The antibody Fv covered a patch of β-strands and adjoining loops on a bacterial N-acetylglutamate synthase, or possibly one domain of it. A tyrosine, an isoleucine and two histidines offered surfaces for packing there, among charged lysine, arginine and glutamate side chains.

Target sequence: MVHYDGKQFVAKENSENGEVSSATVFQYKQEGRILTGTYSGGEILTGTLIGLVDDQGHLRFRYNHVNVDYEIRGGECYSIPEQLADGRIRLHEKWKWNDDSRSEGTSIVEEILR

Starting design: VH: QVQLQESGPGLVKPSETLSLTCTVSGFSGGTNYIHWVRQAPGKGLEWLGVIDDDGIAEYNTPFTSRLTISVDTSKNQFSLKLSSVTAADTAVYYCARQIMGALEHWGQGTLVTVSS VL: EIVLTQSPDFQSVTPKEKVTITCRASQSLSLFFHWYQQKPDQSPKLLIKHISMSVSGIPSRFSGSGSGTDFTLTINSLEAEDAATYYCQQSLDYPWTFGQGTKLEIK

Backbone model:
């Protein structure tokens, strides 16, 4: 079972309509089934997320952040874990903005080993 | 347990509008993404489109001019309207609910025949 | 639009044998790839999600594998009840698309 507490992730890929980039680092915490996290870097000054972890380690969460233009943006995301040969987790993500556009995208984030 | 049930007329005349409803029950919260998929007799599965609880829809390219998918969240009902039908639109129509990209729950399907 | 091409279109198989069905995508799909089974006169049923993840209520003889553009559904010891049509499907990008289907019949 995949467990996320204390793990860090960095973005590897993102759709062009997203704001997360390779400079963005995520800090995840997990208590039972509850996922929380923060992220920042690149176009993102500060962001938070909260959601759930299921029995297969899948994530469903909502996120919100302030970007470099001081806009508040947010949406929802689900993440499917892949365990890499070296033991790191790669998350395959589908996200959707909750603004008027409701545009969607995909991203890949990978665990940073400390 | 989530259940989906399609309903609507089984016979539609050419050039008229096919209208179906998908009722979702057993839902425990979170956003519904409801897809419509059809299957002509003896043929494969054809994805028609998707809608979420906020009414944001995406349509398969050939149907963008004829297809409308809508939602009434107060009733957990999702509707499909396909205008200007021909015999080529004769098919079994399914609604299906996605969970993280997989179509985990399917209705029983309803056959719609387009005939004079 | 992402095209999924299944192989074979049709296969006549003997019970207890191992069966493989392939699906090739016109572009890389990440984990957004799934397999469905459809028995005659029934709705499709999810068999394998996200390439290789198990689905509750599905017999363990069904497994999925692959990556990138090449994916395989395996039935390790065919049962008579597995006679059905099998579809692959991508959920990476709209429009979502299915493969053309693979029909399995029992000899």
């Amino acid at each position: 079972m995949v467990h996320y507490d204390g793990k860090q992730f960095v973005a590897k890929e993102n759709s062009e309509n997203g704001e997360v980039s390779s400079a963005t680092v995520f800090q995840y915490k997990q208590e039972g089934r509850i996922l929380t996290g923060t992220y920042s870097g690149g176009e993102i000054l500060t962001g938070t997320l909260i959601g759930l972890v299921d029995d297969q380690g899948h994530l469903r969460f909502r996120y919100n952040h302030v970007n470099v233009d001081y806009e508040i943006r947010g949406g929802e995301c689900y993440s499917i874990p892949e365990q890499l040969a070296d033991g790191r987790i790669r998350l395959h993500e589908k996200w959707k903005w909750n603004d008027d556009s409701r545009s969607e995208g995909t991203s890949i984030v990978e665990e940073i080993l400390r | 347990q989530v259940q989906l049930q399609e309903s609507g007329p089984g016979l539609v005349k050419p050039s008229e509008t096919l209208s179906l409803t998908c009722t979702v029950s057993g839902f425990s919260g979170g956003t519904n993404y409801i897809h419509w998929v059809r299957q002509a007799p003896g043929k494969g599965l054809e994805w028609l489109g998707v809608i979420d609880d906020d009414g944001i829809a995406e349509y398969n390219t050939p149907f963008t001019s004829r297809l409308t998918i809508s939602v009434d969240t107060s009733k957990n009902q999702f509707s499909l309207k396909l205008s200007s039908v021909t015999a080529a639109d004769t098919a079994v129509y399914y609604c299906a609910r996605q969970i993280m990209g997989a179509l985990e729950h399917w209705g029983q399907g309803t056959l719609v025949t387009v005939s004079s | 639009e992402i095209v999924l091409t299944q192989s074979p279109d049709f296969q006549s198989v003997t019970p207890k044998e191992k069966v493989t069905i392939t699906c090739r995508a016109s572009q890389s799909l990440s984990l957004f790839f799934h397999w469905y089974q459809q028995k005659p006169d029934q709705s499709p049923k999810l068999l394998i999600k996200h390439i290789s993840m198990s689905v509750s209520g599905i017999p363990s003889r069904f497994s999925g594998s692959g990556s990138g553009t090449d994916f395989t559904l395996t039935i390790n010891s065919l049962e008579a009840e597995d006679a059905a049509t099998y579809y692959c499907q991508q959920s990476l990008d709209y429009p979502w698309t299915f493969g053309q289907g693979t029909k399995l019949e029992i000899k």

All structures and outcomes came from computation, and none was measured in the laboratory. Each step was compared with the reference, the best design up to that point. Numbering is sequential along each chain; binder residues are marked VH or VL, and the others belong to the target.

## Step 1: VL Met53

Glutamate in place of VL Met53 ranked better than the start and became the reference. In CDR-L2, methionine had rested against the target's His58, whereas glutamate formed a hydrogen bond with it. A carboxylate is a natural acceptor for an imidazole NH, and this pairing apparently outweighed the loss of a hydrogen bond between VH Tyr33 and Glu76.

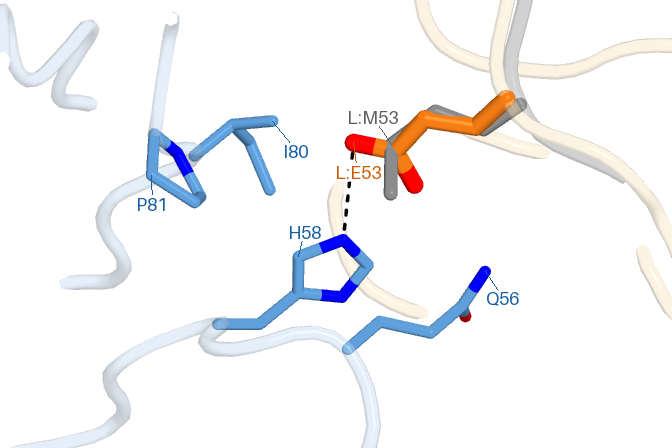
Glutamate (orange) in place of VL Met53 (gray), with the target's Gln56, His58, Ile80 and Pro81 in blue. Dashes in these pictures mark polar contacts in a single prediction; the text counts only contacts that most of the models share.

## Step 2: VH Gly101

Alanine in place of VH Gly101 left the ranking about the same, and glycine stayed. The backbone of this CDR-H3 residue had hydrogen-bonded to Tyr78. Alanine lost that bond and only grazed Lys94, while VL Phe32 lost contact with Tyr78. The contacts did not explain why this cost so little.

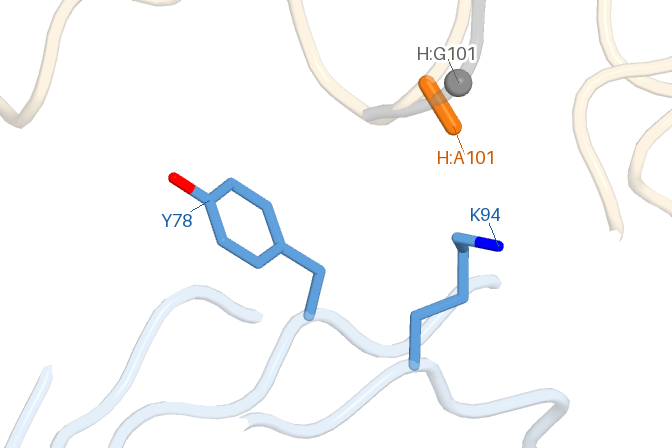
Alanine in place of VH Gly101, beside the target's Tyr78 and Lys94.

## Step 3: VL Phe32 and VL Lys49

With asparagine in place of VL Phe32 and leucine in place of VL Lys49, the design ranked far worse. The CDR-L1 phenylalanine had lain against Tyr78, His92, Glu93 and Lys94, and the framework lysine had hydrogen-bonded to Gln56. The variant could not be placed reliably on the target. Asparagine lacks a broad aromatic face and leucine has no side-chain donor, so either replacement could have been responsible.

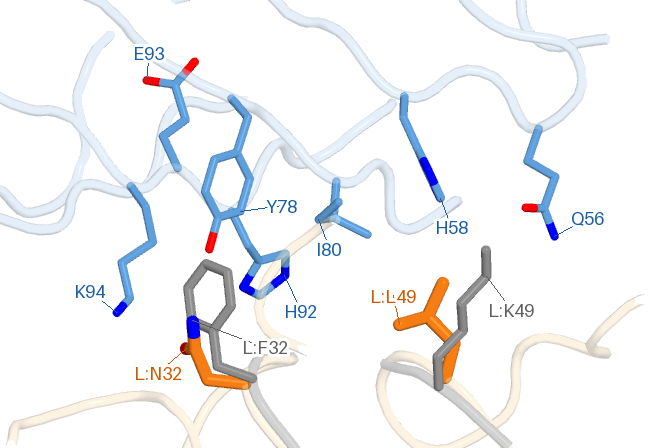
Asparagine at VL 32 and leucine at VL 49, laid onto the reference pose with target residues including Gln56, Tyr78, His92 and Lys94.

## Step 4: VH Tyr33

Lysine in place of VH Tyr33 gave a design predicted to bind more tightly, and it was carried forward. In CDR-H1, a hydrogen bond to Lys96 gave way to a salt bridge with Glu104. The long, positive side chain probably completed a match of charges, since VH Asp52 and VH Asp54 already paired with Lys96 and Arg102.

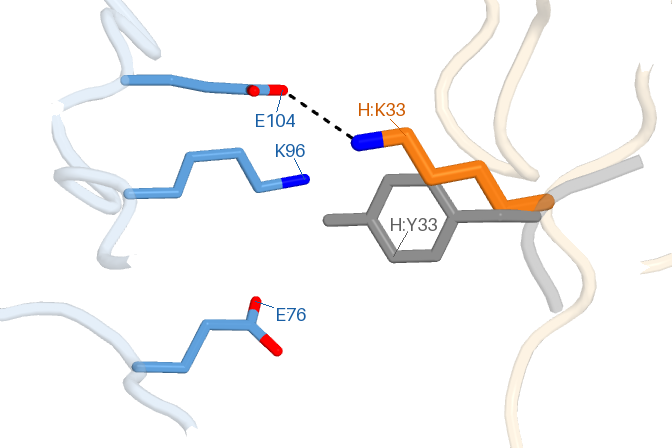
Lysine in place of VH Tyr33, with the target's Glu76, Lys96 and Glu104.

## Step 5: VL Ser91

Glycine in place of VL Ser91 ranked level with the reference and was not adopted. This CDR-L3 position bonded to Lys94 through its backbone, which glycine also did, so the serine hydroxyl seemed dispensable. VH Met100 lost contact with Ile80 without evident penalty.

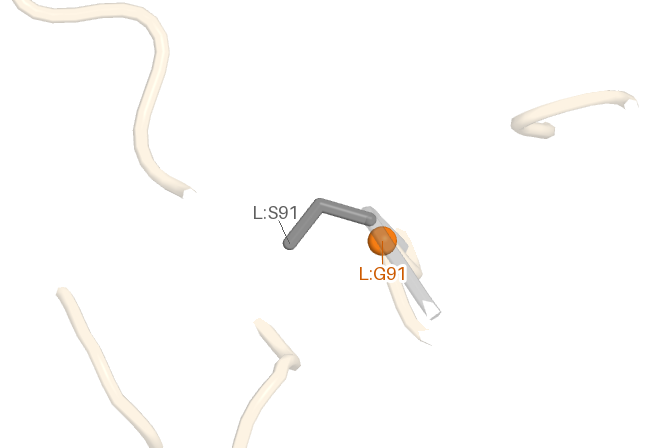
Glycine in place of VL Ser91, with no target residue near enough to be drawn.

## Step 6: VH Gly101 and VL Tyr94

Lysine in place of VH Gly101, together with serine in place of VL Tyr94, ranked far worse. Lysine leaned on Tyr78 and Lys94 without glycine's backbone bond, and in CDR-L3 serine gave up the tyrosine's marginal contact with Glu104. The salt bridges of VH Lys33, VH Asp52 and VH Asp54 disappeared; VH Glu58 paired with Lys96 but came close to the like-charged Glu104. A bulky cation beside Lys94 may have displaced VH, although neither replacement was tested alone.

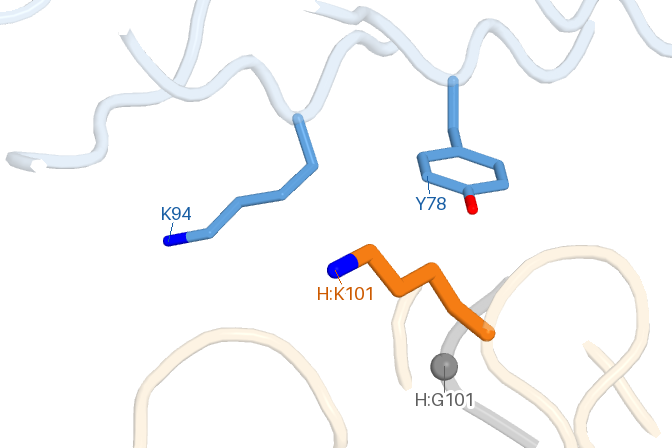
Lysine in place of VH Gly101, with the target's Tyr78 and Lys94.

## Step 7: VL Glu53

Threonine in place of VL Glu53 was predicted to bind more weakly. Glutamate had both touched His58 and hydrogen-bonded to it, while threonine settled against Gln56. Its hydroxyl probably lay too near the backbone to reach the histidine.

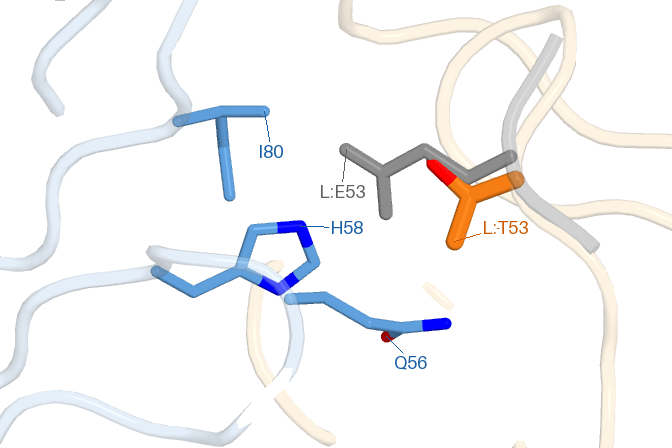
Threonine in place of VL Glu53, near the target's Gln56, His58 and Ile80.

## Step 8: VL Glu53

Arginine in place of VL Glu53 ranked worse. It left His58 and hydrogen-bonded to the backbone of Pro81. A long, positive donor could thus find a partner here, but apparently not one that made up for the histidine.

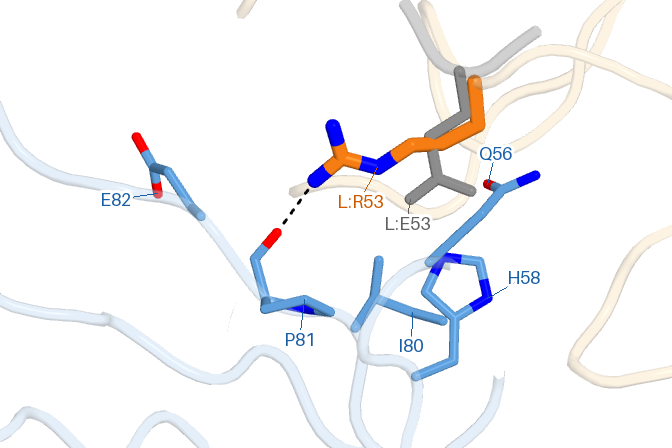
Arginine in place of VL Glu53, with target residues including His58, Pro81 and Glu82.

## Step 9: VH Gly29 and VL Leu31

Aspartate in place of VH Gly29 and valine in place of VL Leu31 together ranked better, and both entered the reference. Neither residue at VH 29, in CDR-H1, made a lasting contact with the target. In CDR-L1, valine met Ile80 and His92 as leucine had. The contacts did not account for the gain, and it could not be assigned to either replacement.

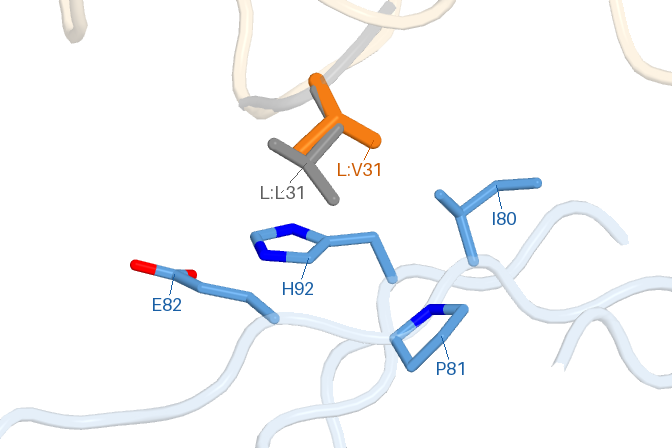
Valine in place of VL Leu31, with the target's Ile80, Pro81, Glu82 and His92.

## Step 10: VL Glu53

With leucine in place of VL Glu53, predicted binding was far weaker. Leucine still touched His58 but could not hydrogen-bond to it, which suggested that nonpolar contact was a poor substitute here. A new backbone bond from VH Asp29 to Arg60 did not compensate.

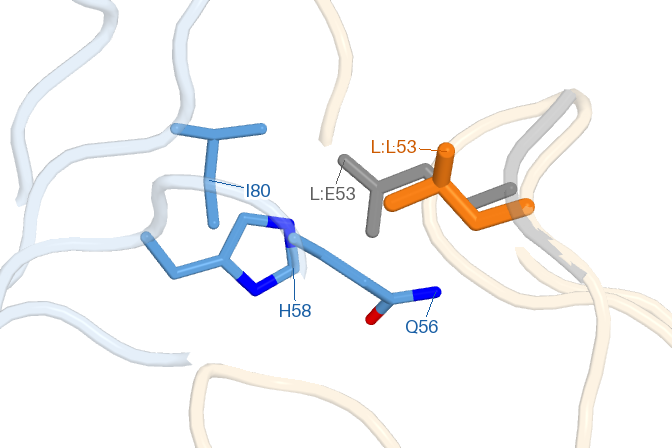
Leucine in place of VL Glu53, beside the target's Gln56, His58 and Ile80.

## Step 11: VH Met100

Arginine in place of VH Met100 ranked far worse. From CDR-H3, methionine had nestled among His58, Arg60, Tyr78 and Ile80; with arginine, no dependable model of the complex emerged. The larger, charged group was probably hard to bury there, particularly next to Arg60.

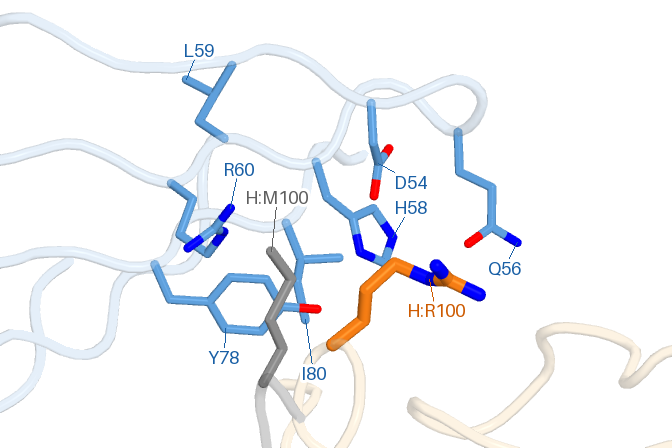
Arginine in place of VH Met100, with target residues including His58, Arg60, Tyr78 and Ile80.

## Step 12: VL Phe32 and VL Glu53

The design with tyrosine in place of VL Phe32 and leucine in place of VL Glu53 ranked far worse. Phenylalanine had covered Tyr78, His92 and Lys94, and glutamate had held His58, but the variant's binding mode was uncertain. Leucine alone had already been very costly, so the effect of the added hydroxyl remained unknown.

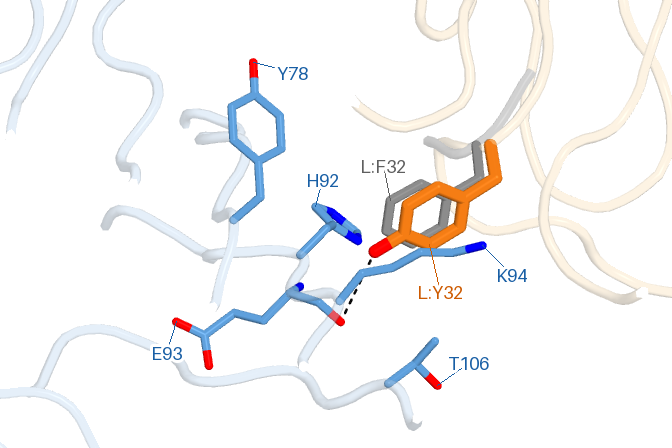
Tyrosine in place of VL Phe32, with target residues including Tyr78, His92 and Lys94.

## Step 13: VH Met100

Threonine in place of VH Met100 weakened predicted binding. It kept contact with His58, Arg60 and Tyr78, and added a hydrogen bond to His58 and a backbone bond to Tyr78, but no longer reached Ile80. Elsewhere, VH Lys33 lost its salt bridge, VH Gly101 its backbone bond and VH Asp54 its packing against Arg102, while VH Asp52 approached the like-charged Glu76. The shorter side chain seemed to gain local bonds at the expense of the wider fit.

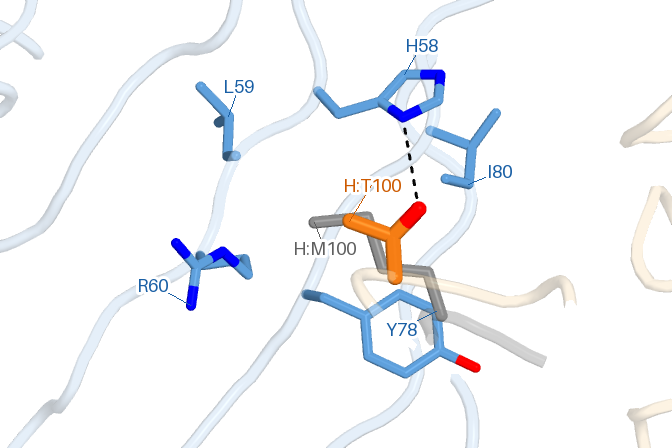
Threonine in place of VH Met100, among the target's His58, Leu59, Arg60, Tyr78 and Ile80.

## Step 14: VL Ser30

Asparagine in place of VL Ser30 made no clear difference, so serine remained. The CDR-L1 hydrogen bond to His92 gave way to glancing contacts with His92 and Ile108. VH Gly101 also lost its bond to Tyr78, and VH Lys33 drew near the positive Lys96. Neither lost bond appeared essential.

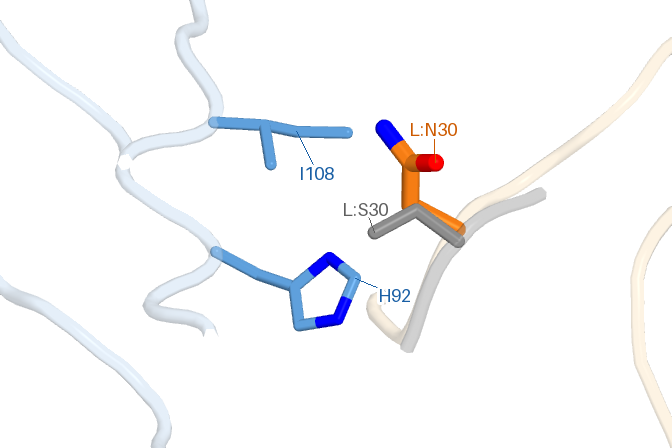
Asparagine in place of VL Ser30, with the target's His92 and Ile108.

## Step 15: VL Glu53

Glutamine in place of VL Glu53 ranked worse. It preserved both the packing and the hydrogen bond with His58, although VH Asp54 no longer rested against Arg102. Because the amide has nearly the shape of the carboxylate, the comparison suggested that the negative charge itself mattered, perhaps by strengthening the bond to histidine.

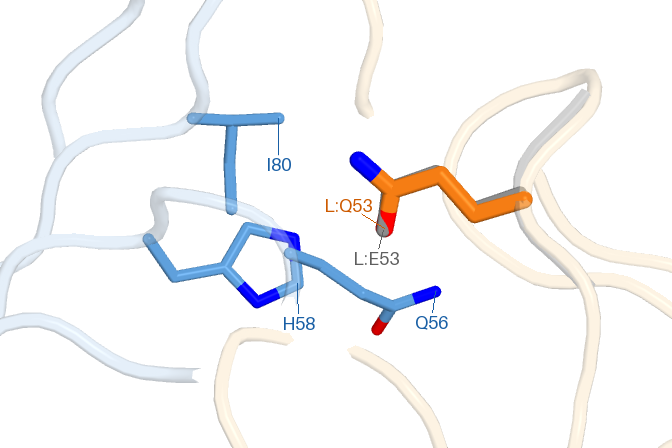
Glutamine in place of VL Glu53, near the target's Gln56, His58 and Ile80.

## Step 16: VH Met100 and VL Phe32

Combining arginine in place of VH Met100 with tyrosine in place of VL Phe32 gave a design that ranked far worse. The original side chains had shared Tyr78 and spanned the surface from His58 to Lys94. No trustworthy bound arrangement was found for the variant, as with arginine alone, so tyrosine's part could not be judged.

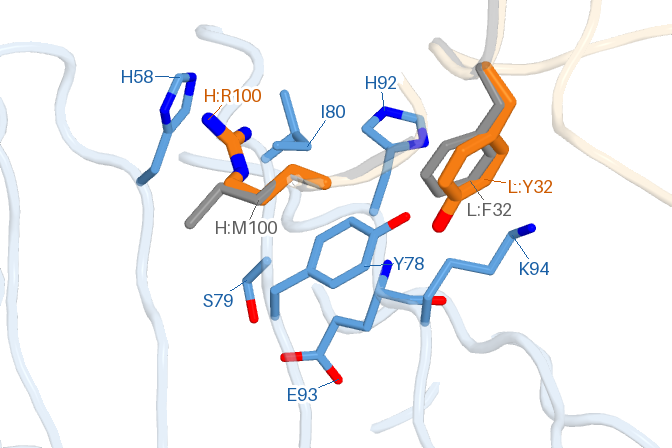
Arginine at VH 100 and tyrosine at VL 32, laid onto the reference pose with target residues including His58, Tyr78, Ile80 and His92.

## Step 17: VL Ser91

Tryptophan in place of VL Ser91 was predicted to bind far more weakly. It retained the backbone bond to Lys94 and added packing against Ile80 and Lys94, and VL Phe32 also reached Ile80. However, VH Lys33 lost its salt bridge, and VH Asp54 and VH Ile56 ceased to pack against Arg102. Where serine or glycine had fitted, the indole may have acted as a wedge that shifted VH.

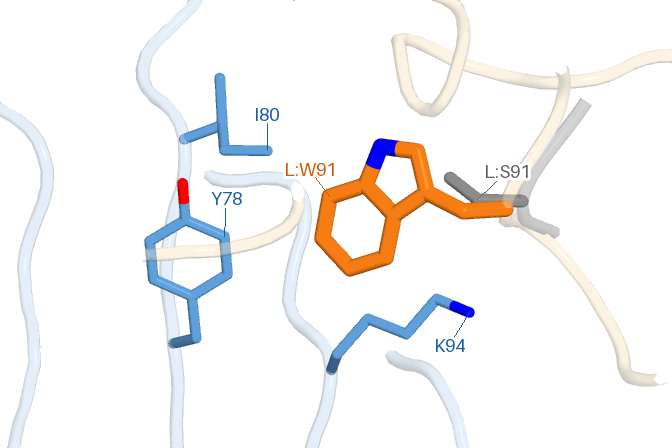
Tryptophan in place of VL Ser91, with the target's Tyr78, Ile80 and Lys94.

## Step 18: VH Gly101

Methionine in place of VH Gly101 ranked worse. It exchanged the backbone bond to Tyr78 for packing against Tyr78 and Lys94. VL His50 gained contact with His58, but VH Met100 parted from Arg60, VH Asp54 lost its packing against Arg102, and VL Ser91 lost its bond to Lys94. Since alanine had given up the same Tyr78 bond harmlessly, bulk was the likelier cause.

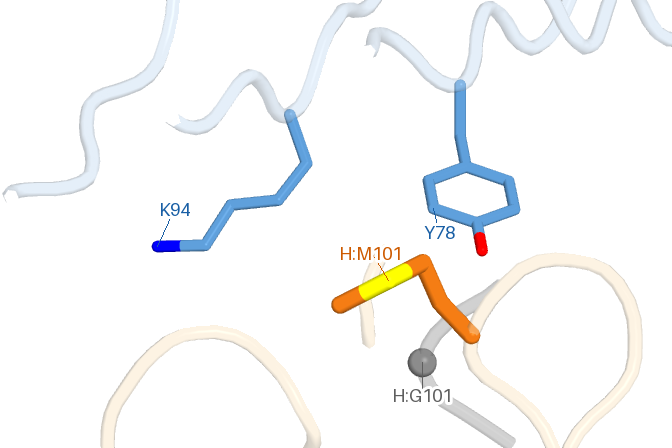
Methionine in place of VH Gly101, beside the target's Tyr78 and Lys94.

## The resulting design

The best design of the series was the reference from step 9, which ranked far better than the start and had a confidently predicted interface. It carried VH Asp29, VH Lys33, VL Val31 and VL Glu53.

Final design: VH: QVQLQESGPGLVKPSETLSLTCTVSGFSDGTNKIHWVRQAPGKGLEWLGVIDDDGIAEYNTPFTSRLTISVDTSKNQFSLKLSSVTAADTAVYYCARQIMGALEHWGQGTLVTVSS VL: EIVLTQSPDFQSVTPKEKVTITCRASQSLSVFFHWYQQKPDQSPKLLIKHISESVSGIPSRFSGSGSGTDFTLTINSLEAEDAATYYCQQSLDYPWTFGQGTKLEIK

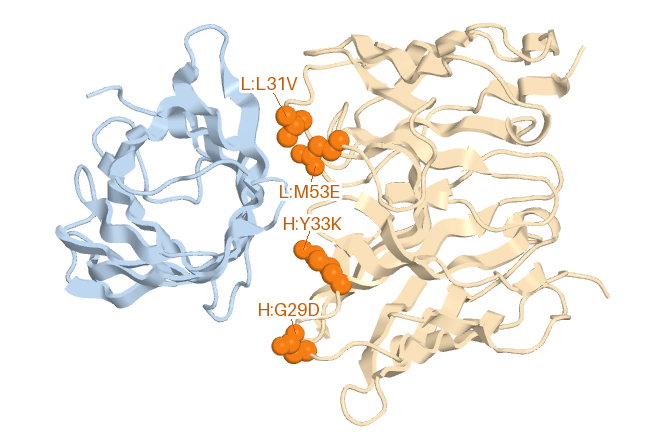
The whole final complex, with the target pale blue, the binder pale orange and the side chains that differ from the start as orange spheres.

The predictions favored a nonpolar center over the target's Tyr78, Ile80 and His92, supplied by VH Met100, VL Val31 and VL Phe32. Methionine ranked above both a short polar and a long positive residue at VH 100. The case for the two VL residues was less direct, because they changed only alongside other positions. Around this center, the favored side chains were charged: glutamate at VL 53 for His58 and lysine at VH 33 for Glu104, beside the unvaried CDR-H2 aspartates that met Lys96 and Arg102.

The predictions also favored small residues at VH 101 and VL 91, and allowed serine or asparagine at VL 30. They argued against bulk at those two small positions, arginine at VH 100 and any loss of the VL 53 carboxylate. Added local contacts did not raise the ranking when they came at the cost of the VH contacts with Arg102 and Glu104.